The target is an MDMPI C-terminal domain-containing protein from Streptomyces. Its site is a patch of strands and loops where charged side chains lie among small nonpolar ones.

Target sequence: MHRYDAEAARGGTPSPIAPDFAVDGIDELLRGFHARSRSRLRSEEPRVLRVRAVDAGPDAVWTVRLSAEPPVTVRTAEGPAEAELSGPADRLYLALWNRTEVPRVTGDASLAALWRERAGI

The starting binder is a nanobody: QVQLQESGGGLVQPGGSLRLSCAASGFTISDYFMRWYRQAPGEEREFVAFIDAGTGETNYADSVKGRFTISRDNGKNTLYLQMNSLKPEDTAVYFCVASGASRPPSWGQGTQVTVSS

Modelled complex:
């Protein structure tokens, strides 16, 4: 994450991020940072968001449950979701840090908007 | 063709009860999150109740907690809202909503509930 941000800040074209490294970054963001009380991701009604890195195998999928409490994220494709944010792992990683647009959004688009509004680091 | 059809609304006195139904067609509700919202004249839609129709997990807005019960019958592909201890402020059009990741949320047409003495 920090190397990529530094490269973008200097106006250069960022180096490609390996899918495995991007997946680890996504996992740290979703299950680490946003699971903490510092995260501003909250919803009074329950919401369920899926995140999928389409080029990193079937296990590169996360289900994020939003509530009035800190989000809970499980690495699973099981069960329903209200929206899915998906794309190549490196692009998805940047999008989840609000550096770029989400490559693909399906389902309830208001959940992608909630992410952009509340998930700022 | 996905459709949600609400029924069971009507006029009721304060303290009374109503049971709303939402018949779903074109999809299987157990694969979806189902909600009731309501909207009073001139107001924004308000969340009422949530159910994961597969697991049975529920959640309620604070204003209806203890008085309203959301449920479903997956065999009939139908969502319910049992409304007890009704108050004038519960007067609204009630909407059934299905949410899944493959398409935008599906909304019913609504059913009117009027609580008045």
């Amino acid at each position: 994450m920090h190397r990529y941000d530094a490269e973008a800040a200097r106006g250069g074209t960022p180096s490609p991020i390996a899918p495995d490294f991007a997946v680890d970054g996504i996992d740290e963001l979703l299950r680490g940072f946003h699971a903490r009380s510092r995260s501003r991701l909250r919803s009074e009604e329950p919401r369920v968001l899926r995140v999928r890195a389409v080029d990193a195998g079937p296990d590169a999928v996360w289900t994020v449950r939003l509530s009035a409490e800190p989000p809970v994220t499980v690495r699973t494709a099981e069960g329903p979701a209200e929206a899915e944010l998906s794309g190549p792992a490196d692009r998805l990683y940047l999008a989840l840090w609000n550096r770029t647009e989400v490559p693909r959004v399906t389902g309830d688009a208001s959940l992608a908007a909630l992410w952009r509004e509340r998930a700022g680091i | 063709q996905v459709q949600l059809q609400e029924s069971g609304g009507g006029l009721v006195q304060p303290g009374g009860s109503l049971r709303l139904s939402c018949a779903a067609s074109g999809f299987t509700i157990s694969d979806y999150f189902m909600r009731w919202y309501r909207q009073a004249p001139g107001e924004e839609r308000e969340f009422v109740a949530f159910i994961d129709a597969g697991t049975g997990e529920t959640n309620y807005a604070d204003s209806v907690k203890g008085r309203f019960t959301i449920s479903r019958d997956n065999g009939k592909n139908t969502l319910y809202l049992q409304m007890n201890s009704l108050k004038p402020e519960d007067t609204a059009v009630y909407f059934c909503v299905a949410s899944g990741a493959s398409r935008p949320p599906s909304w019913g047409q609504g059913t009117q509930v009027t609580v008045s003495s």

Numbering is sequential along each chain. The site includes target Glu45 to Val48, Arg65, Pro80 to Glu84, and Thr106 to Asp108. Each round makes substitutions in the parent sequence, the best binder so far. All structures and binding effects here are computed and would need confirming by experiment.

What happens with tyrosine 32 to lysine, aspartate 52 to asparagine, glutamate 57 to aspartate and glycine 100 to arginine? Binder Glu57 forms a salt bridge with target Arg65, while the others only graze the site. Predicted binding is much weaker, with no reliable pose. Shortening Glu57 may cost the bridge, but no single cause is isolated.

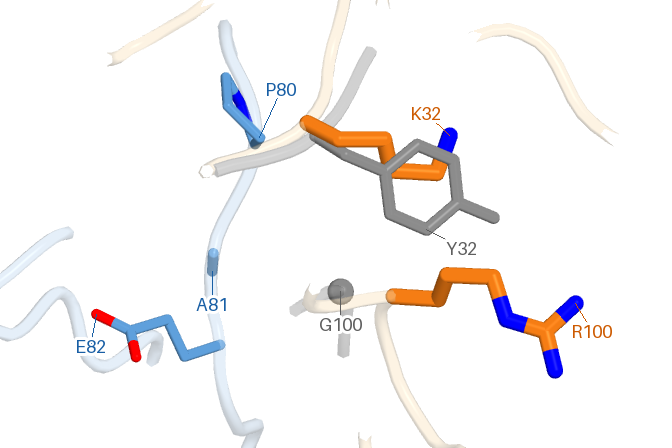
Glycine 100 to arginine and tyrosine 32 to lysine are overlaid on the parent pose near target Pro80, Ala81 and Glu82, with old side chains gray, new ones orange and target residues blue. Throughout, dashed lines are the polar contacts of just the one model drawn; some don't hold up in repeat predictions, and the text doesn't count them.

Binder Tyr32 and Ser102 lightly touch target Pro80 and Gly107, respectively. How do tyrosine 32 to glutamine and serine 102 to alanine fare? The pair is predicted to weaken binding. Neither new residue holds a steady contact, though such faint losses explain little.

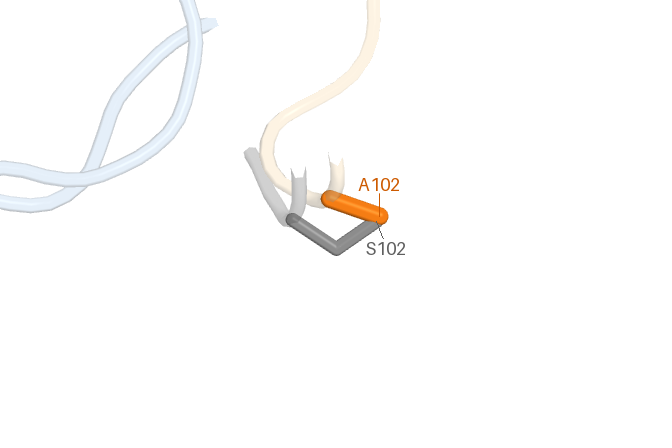
Serine 102 to alanine is shown, with no target residue close enough to draw.

What does phenylalanine 33 to asparagine do, where the ring rests against target Val48, Pro80, Ala81 and Glu82? It is predicted to destabilize the complex greatly, and the binder cannot be placed with confidence. A small polar amide probably cannot replace the ring's nonpolar packing.

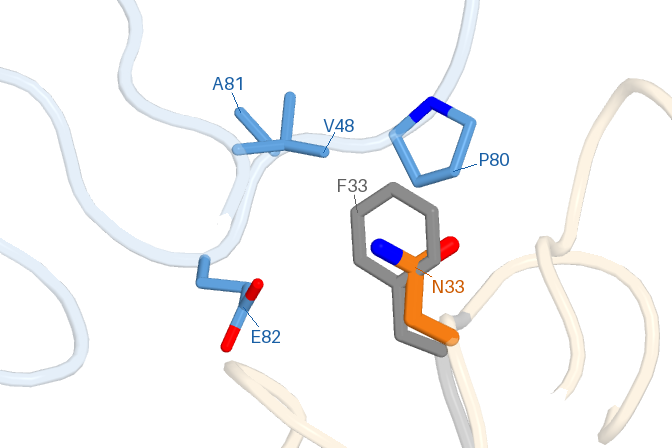
Phenylalanine 33 to asparagine is overlaid on the parent pose beside target Val48, Pro80, Ala81 and Glu82.

In the binder's CDR3 loop, Ser99 lies against target Glu82 and Pro105 against target Asp108. What follows from serine 99 to proline with proline 105 to threonine? The result is a large predicted loss, without a dependable pose. Proline restricts the backbone, so adding one and removing another may reshape the loop.

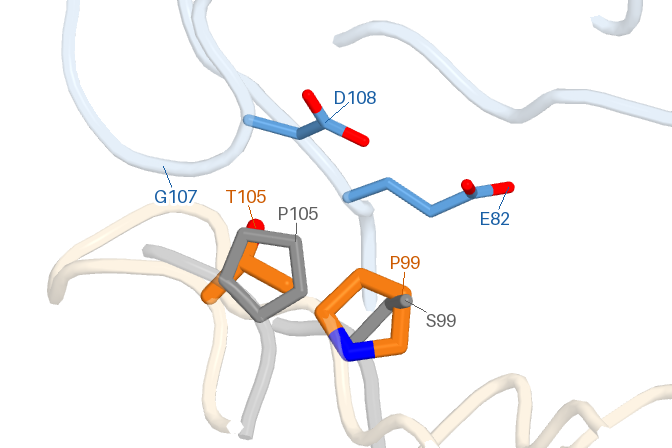
Serine 99 to proline and proline 105 to threonine appear with target Glu82, Gly107 and Asp108.

What about glycine 100 to tryptophan with arginine 103 to lysine? The glycine skims target Ala81, Glu82 and Gly107, and the arginine skims target Gly107 and Asp108. These substitutions are predicted to strengthen binding, and both enter the parent sequence. Trp100 adds only glancing contacts with target Ala83 and Asp108, and Lys103 keeps the same neighbors, so the contacts leave the gain largely unexplained.

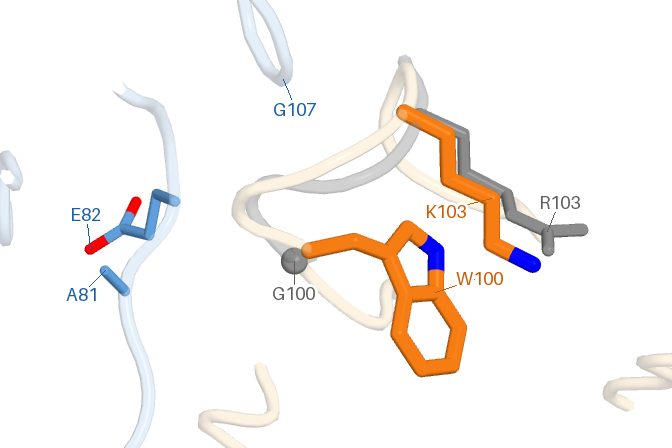
Glycine 100 to tryptophan and arginine 103 to lysine appear with target Ala81, Glu82 and Gly107.

With binder Phe33 on the patch around target Val48 and Pro80, and binder Pro105 on target Asp108, what comes of phenylalanine 33 to tyrosine and proline 105 to histidine? They are predicted to impair binding severely. Tyr33 hydrogen-bonds to the target Pro80 backbone but stops packing against Ala81 and Glu82, while His105 hydrogen-bonds to target Asp108. The new bonds may not repay the lost packing and loop rigidity.

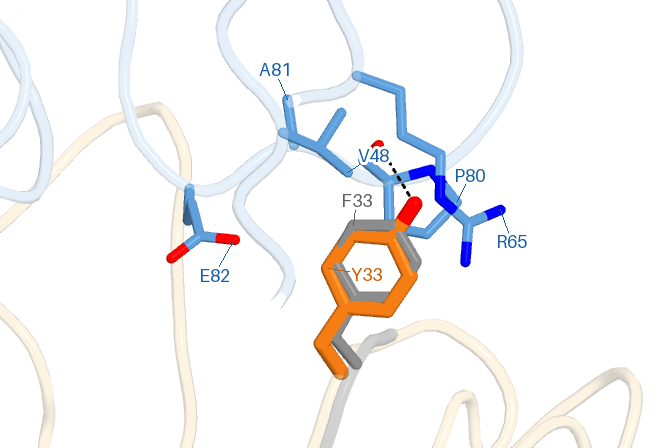
Phenylalanine 33 to tyrosine is shown among target Val48, Arg65, Pro80, Ala81 and Glu82.

How does serine 99 to valine fare, where the serine sits against target Glu82? Predicted binding is far weaker, although valine still contacts that glutamate. A branched, nonpolar side chain probably suits this acidic neighbor less than a small hydroxyl does.

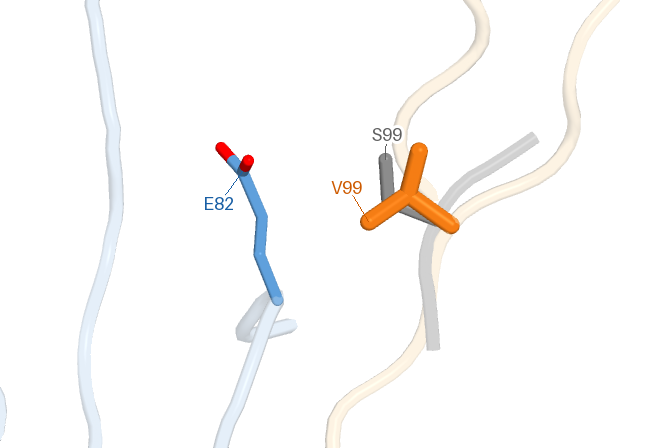
Serine 99 to valine is shown beside target Glu82.

What is the effect of phenylalanine 33 to isoleucine, replacing the CDR1 ring that covers target Val48, Pro80, Ala81 and Glu82? It is predicted to stabilize the complex and is carried forward. Ile33 keeps all those contacts except Ala81, and binder Asp52 gains a salt bridge with target Arg65. The smaller hydrophobic side chain may let this charged pair settle closer together.

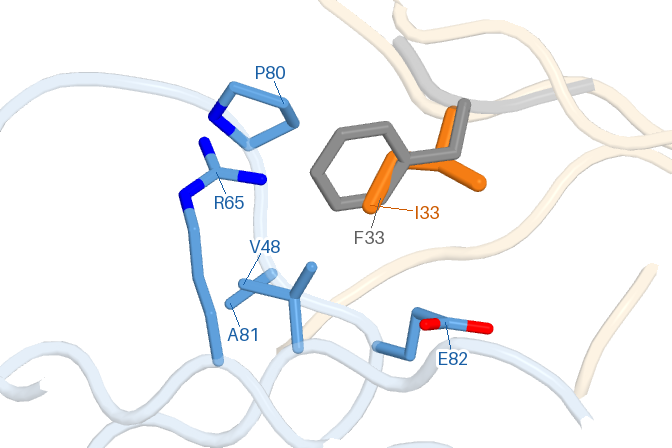
Phenylalanine 33 to isoleucine is shown among target Val48, Arg65, Pro80, Ala81 and Glu82.

What results from aspartate 31 to asparagine, methionine 34 to leucine, aspartate 52 to glutamate and alanine 101 to threonine? Binder Asp31 brushes target Pro80, Met34 has no steady contact, and Asp52 pairs with target Arg65. Binder Ala101 rests on target Ala81 and uses its backbone to hydrogen-bond with Ala81, Thr106 and Gly107.

This round brings a predicted gain, and all four join the parent sequence. Glu52 keeps the bridge and also reaches target Pro80. Thr101 retains the backbone bonds, adds a hydrogen bond to the target Ala81 backbone and now packs against Glu84. Binder Ser99 also gains a hydrogen bond to target Glu82. The longer acid and the added hydroxyl are plausible contributors, though neither is tested alone.

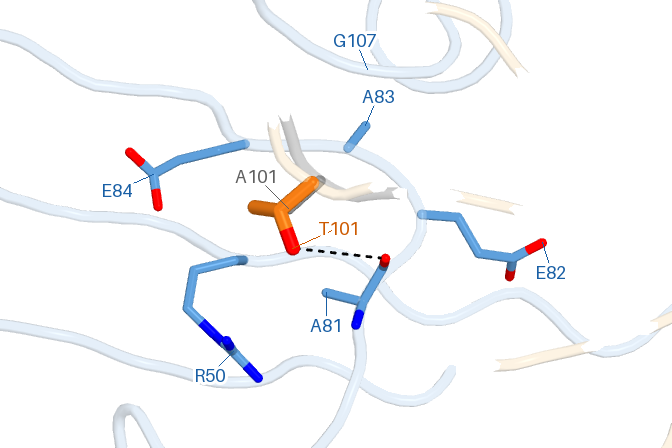
Alanine 101 to threonine appears with target Arg50, Ala81 through Glu84, and Gly107.

Binder Asn31 and Trp100 touch the target lightly, Ile33 covers target Val48, Pro80 and Glu82, and Thr101 engages target Ala81 and Glu84. What happens with asparagine 31 to aspartate, isoleucine 33 to phenylalanine, tryptophan 100 to asparagine and threonine 101 to alanine? Predicted binding is weaker. Phe33 regains target Ala81, but Ala101 loses the side-chain hydrogen bond and the contact with target Glu84, while Asp31 and Asn100 stay peripheral. Partly undoing earlier gains probably explains the result.

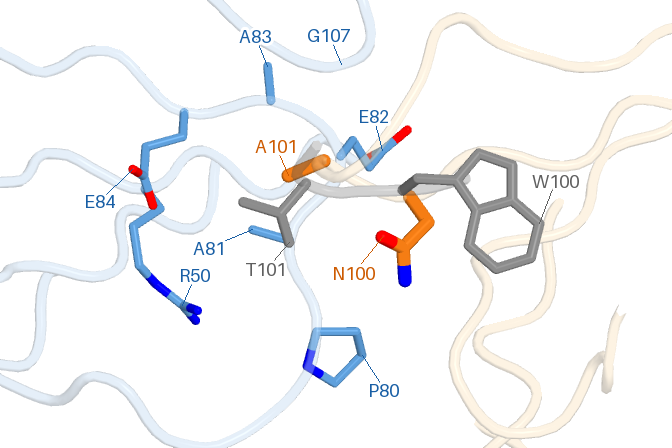
Threonine 101 to alanine and tryptophan 100 to asparagine appear with target Arg50, Pro80 through Glu84, and Gly107.

In the binder's CDR2, Glu52 bridges to target Arg65, which Glu57 now only grazes. How do glutamate 52 to leucine and glutamate 57 to tryptophan fare? They are predicted to weaken binding sharply. Leu52 keeps contact with target Pro80 and Trp57 lies against target Arg65, but the salt bridge is gone. The pose shifts, separating binder Ser99 from target Glu82 and breaking the backbone-to-backbone bond between binder Thr101 and target Ala81. Nonpolar contact seems a poor replacement for charge pairing here.

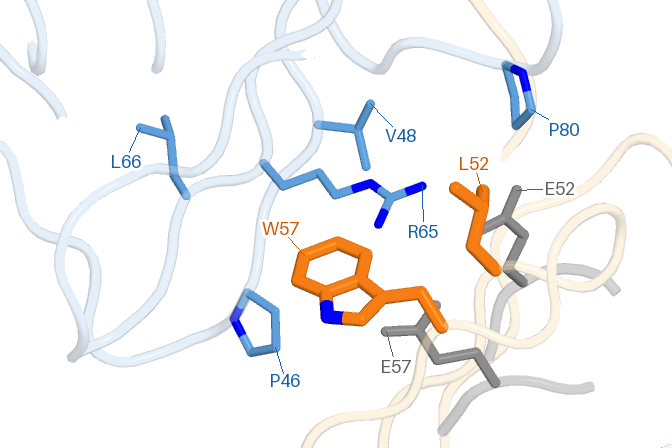
Glutamate 52 to leucine and glutamate 57 to tryptophan appear with target Pro46, Val48, Arg65 and Pro80.

What does isoleucine 33 to tyrosine do, where isoleucine meets target Val48, Pro80 and Glu82? It produces a large predicted loss. Yet Tyr33 adds packing against target Ala81 and hydrogen bonds to Arg65 and the Pro80 backbone, so the contacts do not explain the outcome. The extra bulk, or the cost of stripping water from the hydroxyl, may outweigh them.

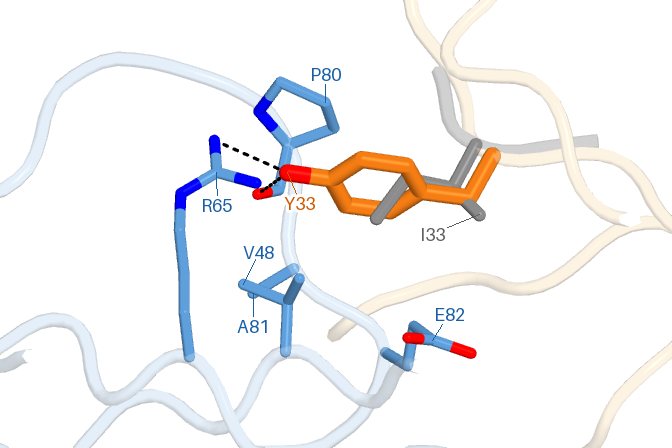
Isoleucine 33 to tyrosine is shown among target Val48, Arg65, Pro80, Ala81 and Glu82.

Binder Arg35 forms salt bridges with target Glu45 and Glu82 and hydrogen-bonds to the Pro46 backbone, but lies near the like charge of target Arg47. What follows from arginine 35 to methionine? The substitution is predicted to destabilize the complex severely, leaving no trustworthy pose. Methionine is long but uncharged, which suggests the bridges matter more than any repulsion.

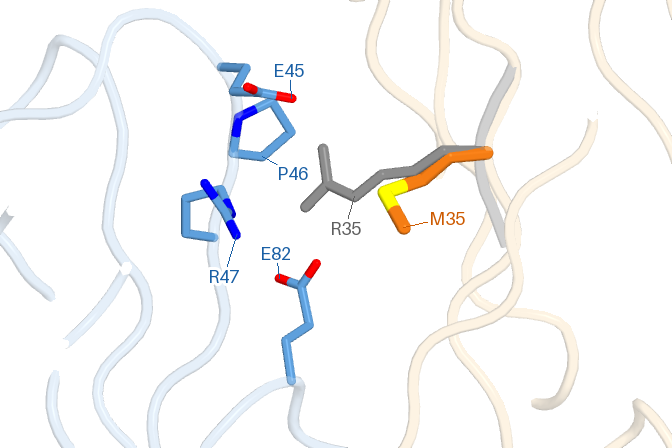
Arginine 35 to methionine is overlaid on the parent pose near target Glu45, Pro46, Arg47 and Glu82.

And arginine 35 to asparagine, putting a polar amide in place of the bridge to those two target glutamates? Predicted binding is far weaker, and the binder's placement is uncertain. Asparagine is neutral and probably too short to link both acids.

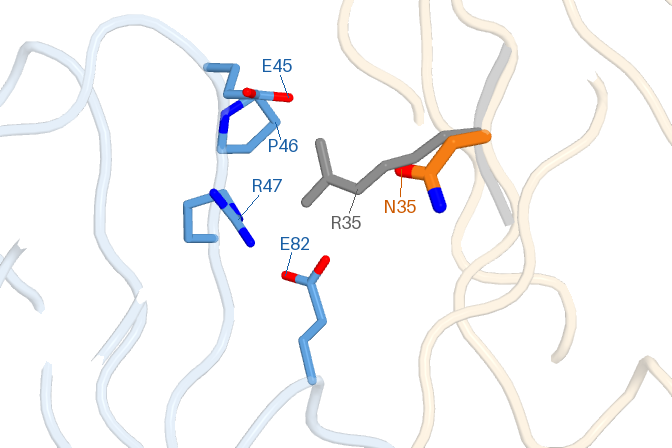
Arginine 35 to asparagine is overlaid on the parent pose near target Glu45, Pro46, Arg47 and Glu82.

What comes of phenylalanine 50 to histidine and proline 105 to glutamine, replacing residues that lean on target Pro46 and Asp108, respectively? The pair is predicted to impair binding greatly, and no reliable pose emerges. Both put polar groups where nonpolar surfaces were packed, and either could be responsible.

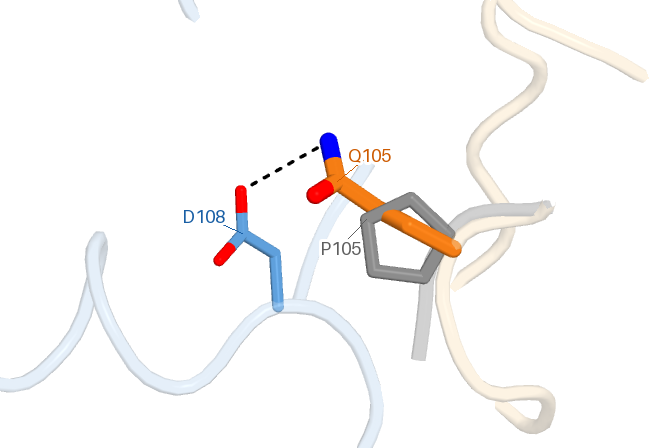
Proline 105 to glutamine is shown beside target Asp108.

How do tyrosine 32 to arginine, serine 99 to phenylalanine, tryptophan 100 to tyrosine and proline 104 to asparagine fare? Binder Ser99 hydrogen-bonds to target Glu82, while the others make only marginal contact. This round is predicted to weaken binding. Phe99 lies against target Glu82 and Asp108 without that bond, and the other new residues stay marginal. Binder Ile33 and Phe50 gain packing against target Ala81 and Val48, respectively, but the lost hydrogen bond may matter more.

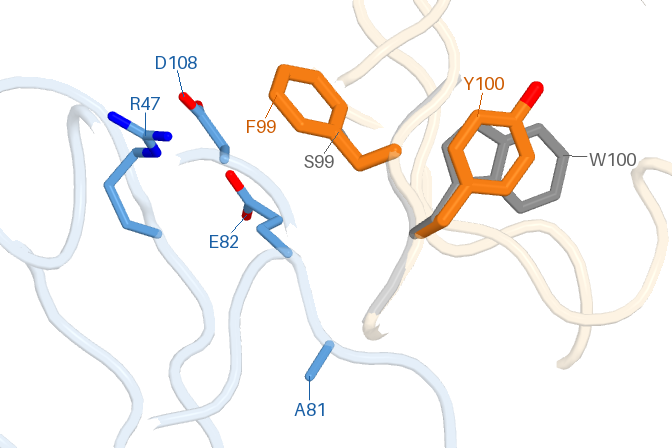
Serine 99 to phenylalanine and tryptophan 100 to tyrosine appear with target Arg47, Ala81, Glu82 and Asp108.

Binder Glu52 pairs with target Arg65, Pro105 rests on target Asp108, and Trp100 and Ser102 skim the area around target Gly107. What results from glutamate 52 to serine, tryptophan 100 to phenylalanine, serine 102 to asparagine and proline 105 to histidine? The predicted loss is large, with no dependable pose to inspect. Removing the acid and the rigid proline are plausible causes, though they cannot be separated from the rest.

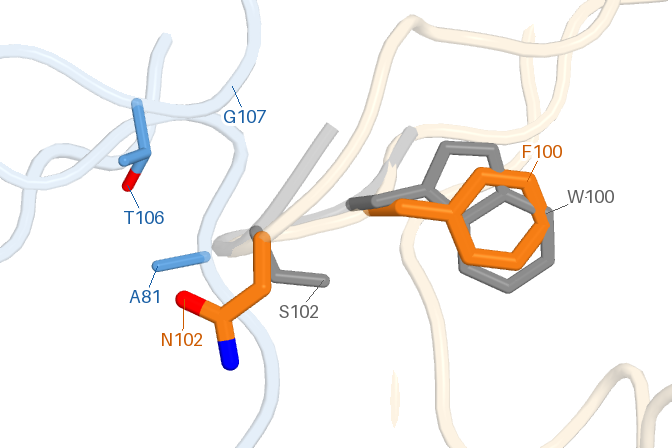
Serine 102 to asparagine and tryptophan 100 to phenylalanine are overlaid on the parent pose near target Ala81, Thr106 and Gly107.

The best design carries Asn31, Ile33, Leu34, Glu52, Trp100, Thr101 and Lys103. Its predicted binding is much stronger than the starting binder's, and its interface is modelled with confidence.

Final sequence: QVQLQESGGGLVQPGGSLRLSCAASGFTISNYILRWYRQAPGEEREFVAFIEAGTGETNYADSVKGRFTISRDNGKNTLYLQMNSLKPEDTAVYFCVASWTSKPPSWGQGTQVTVSS

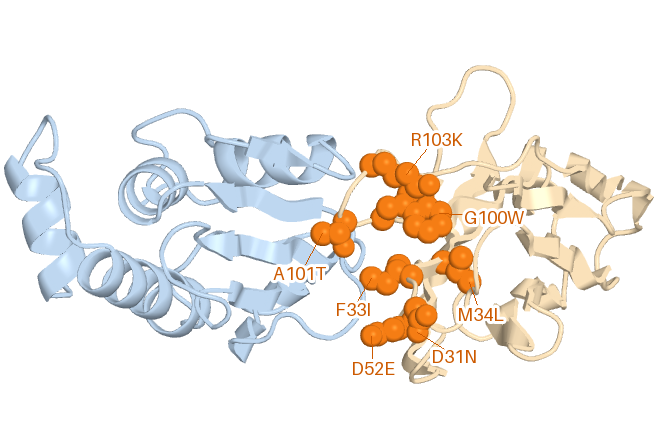
The whole final complex shows the target in pale blue and the binder in pale orange, with side chains that differ from the start as orange spheres.

The predictions favor a binder with arginine at 35 to bridge target Glu45 and Glu82, an acid at 52 facing target Arg65, and a compact hydrophobic residue such as isoleucine at 33 over target Val48 and Pro80. Binder Tyr37, Phe47, Phe50 and Asn59 cover target Glu45 and Pro46, though none is tested alone. In CDR3, the predictions favor a small hydroxyl at 99 beside target Glu82. Threonine at 101, proline at 105 and the Trp100 and Lys103 pair are also favored, on evidence from combined substitutions only.

The predictions argue against neutral residues at 35, asparagine or tyrosine at 33, valine at 99, and stripping the acids from around target Arg65. They also caution against adding contacts for their own sake, since extra hydrogen bonds can accompany much weaker predicted binding.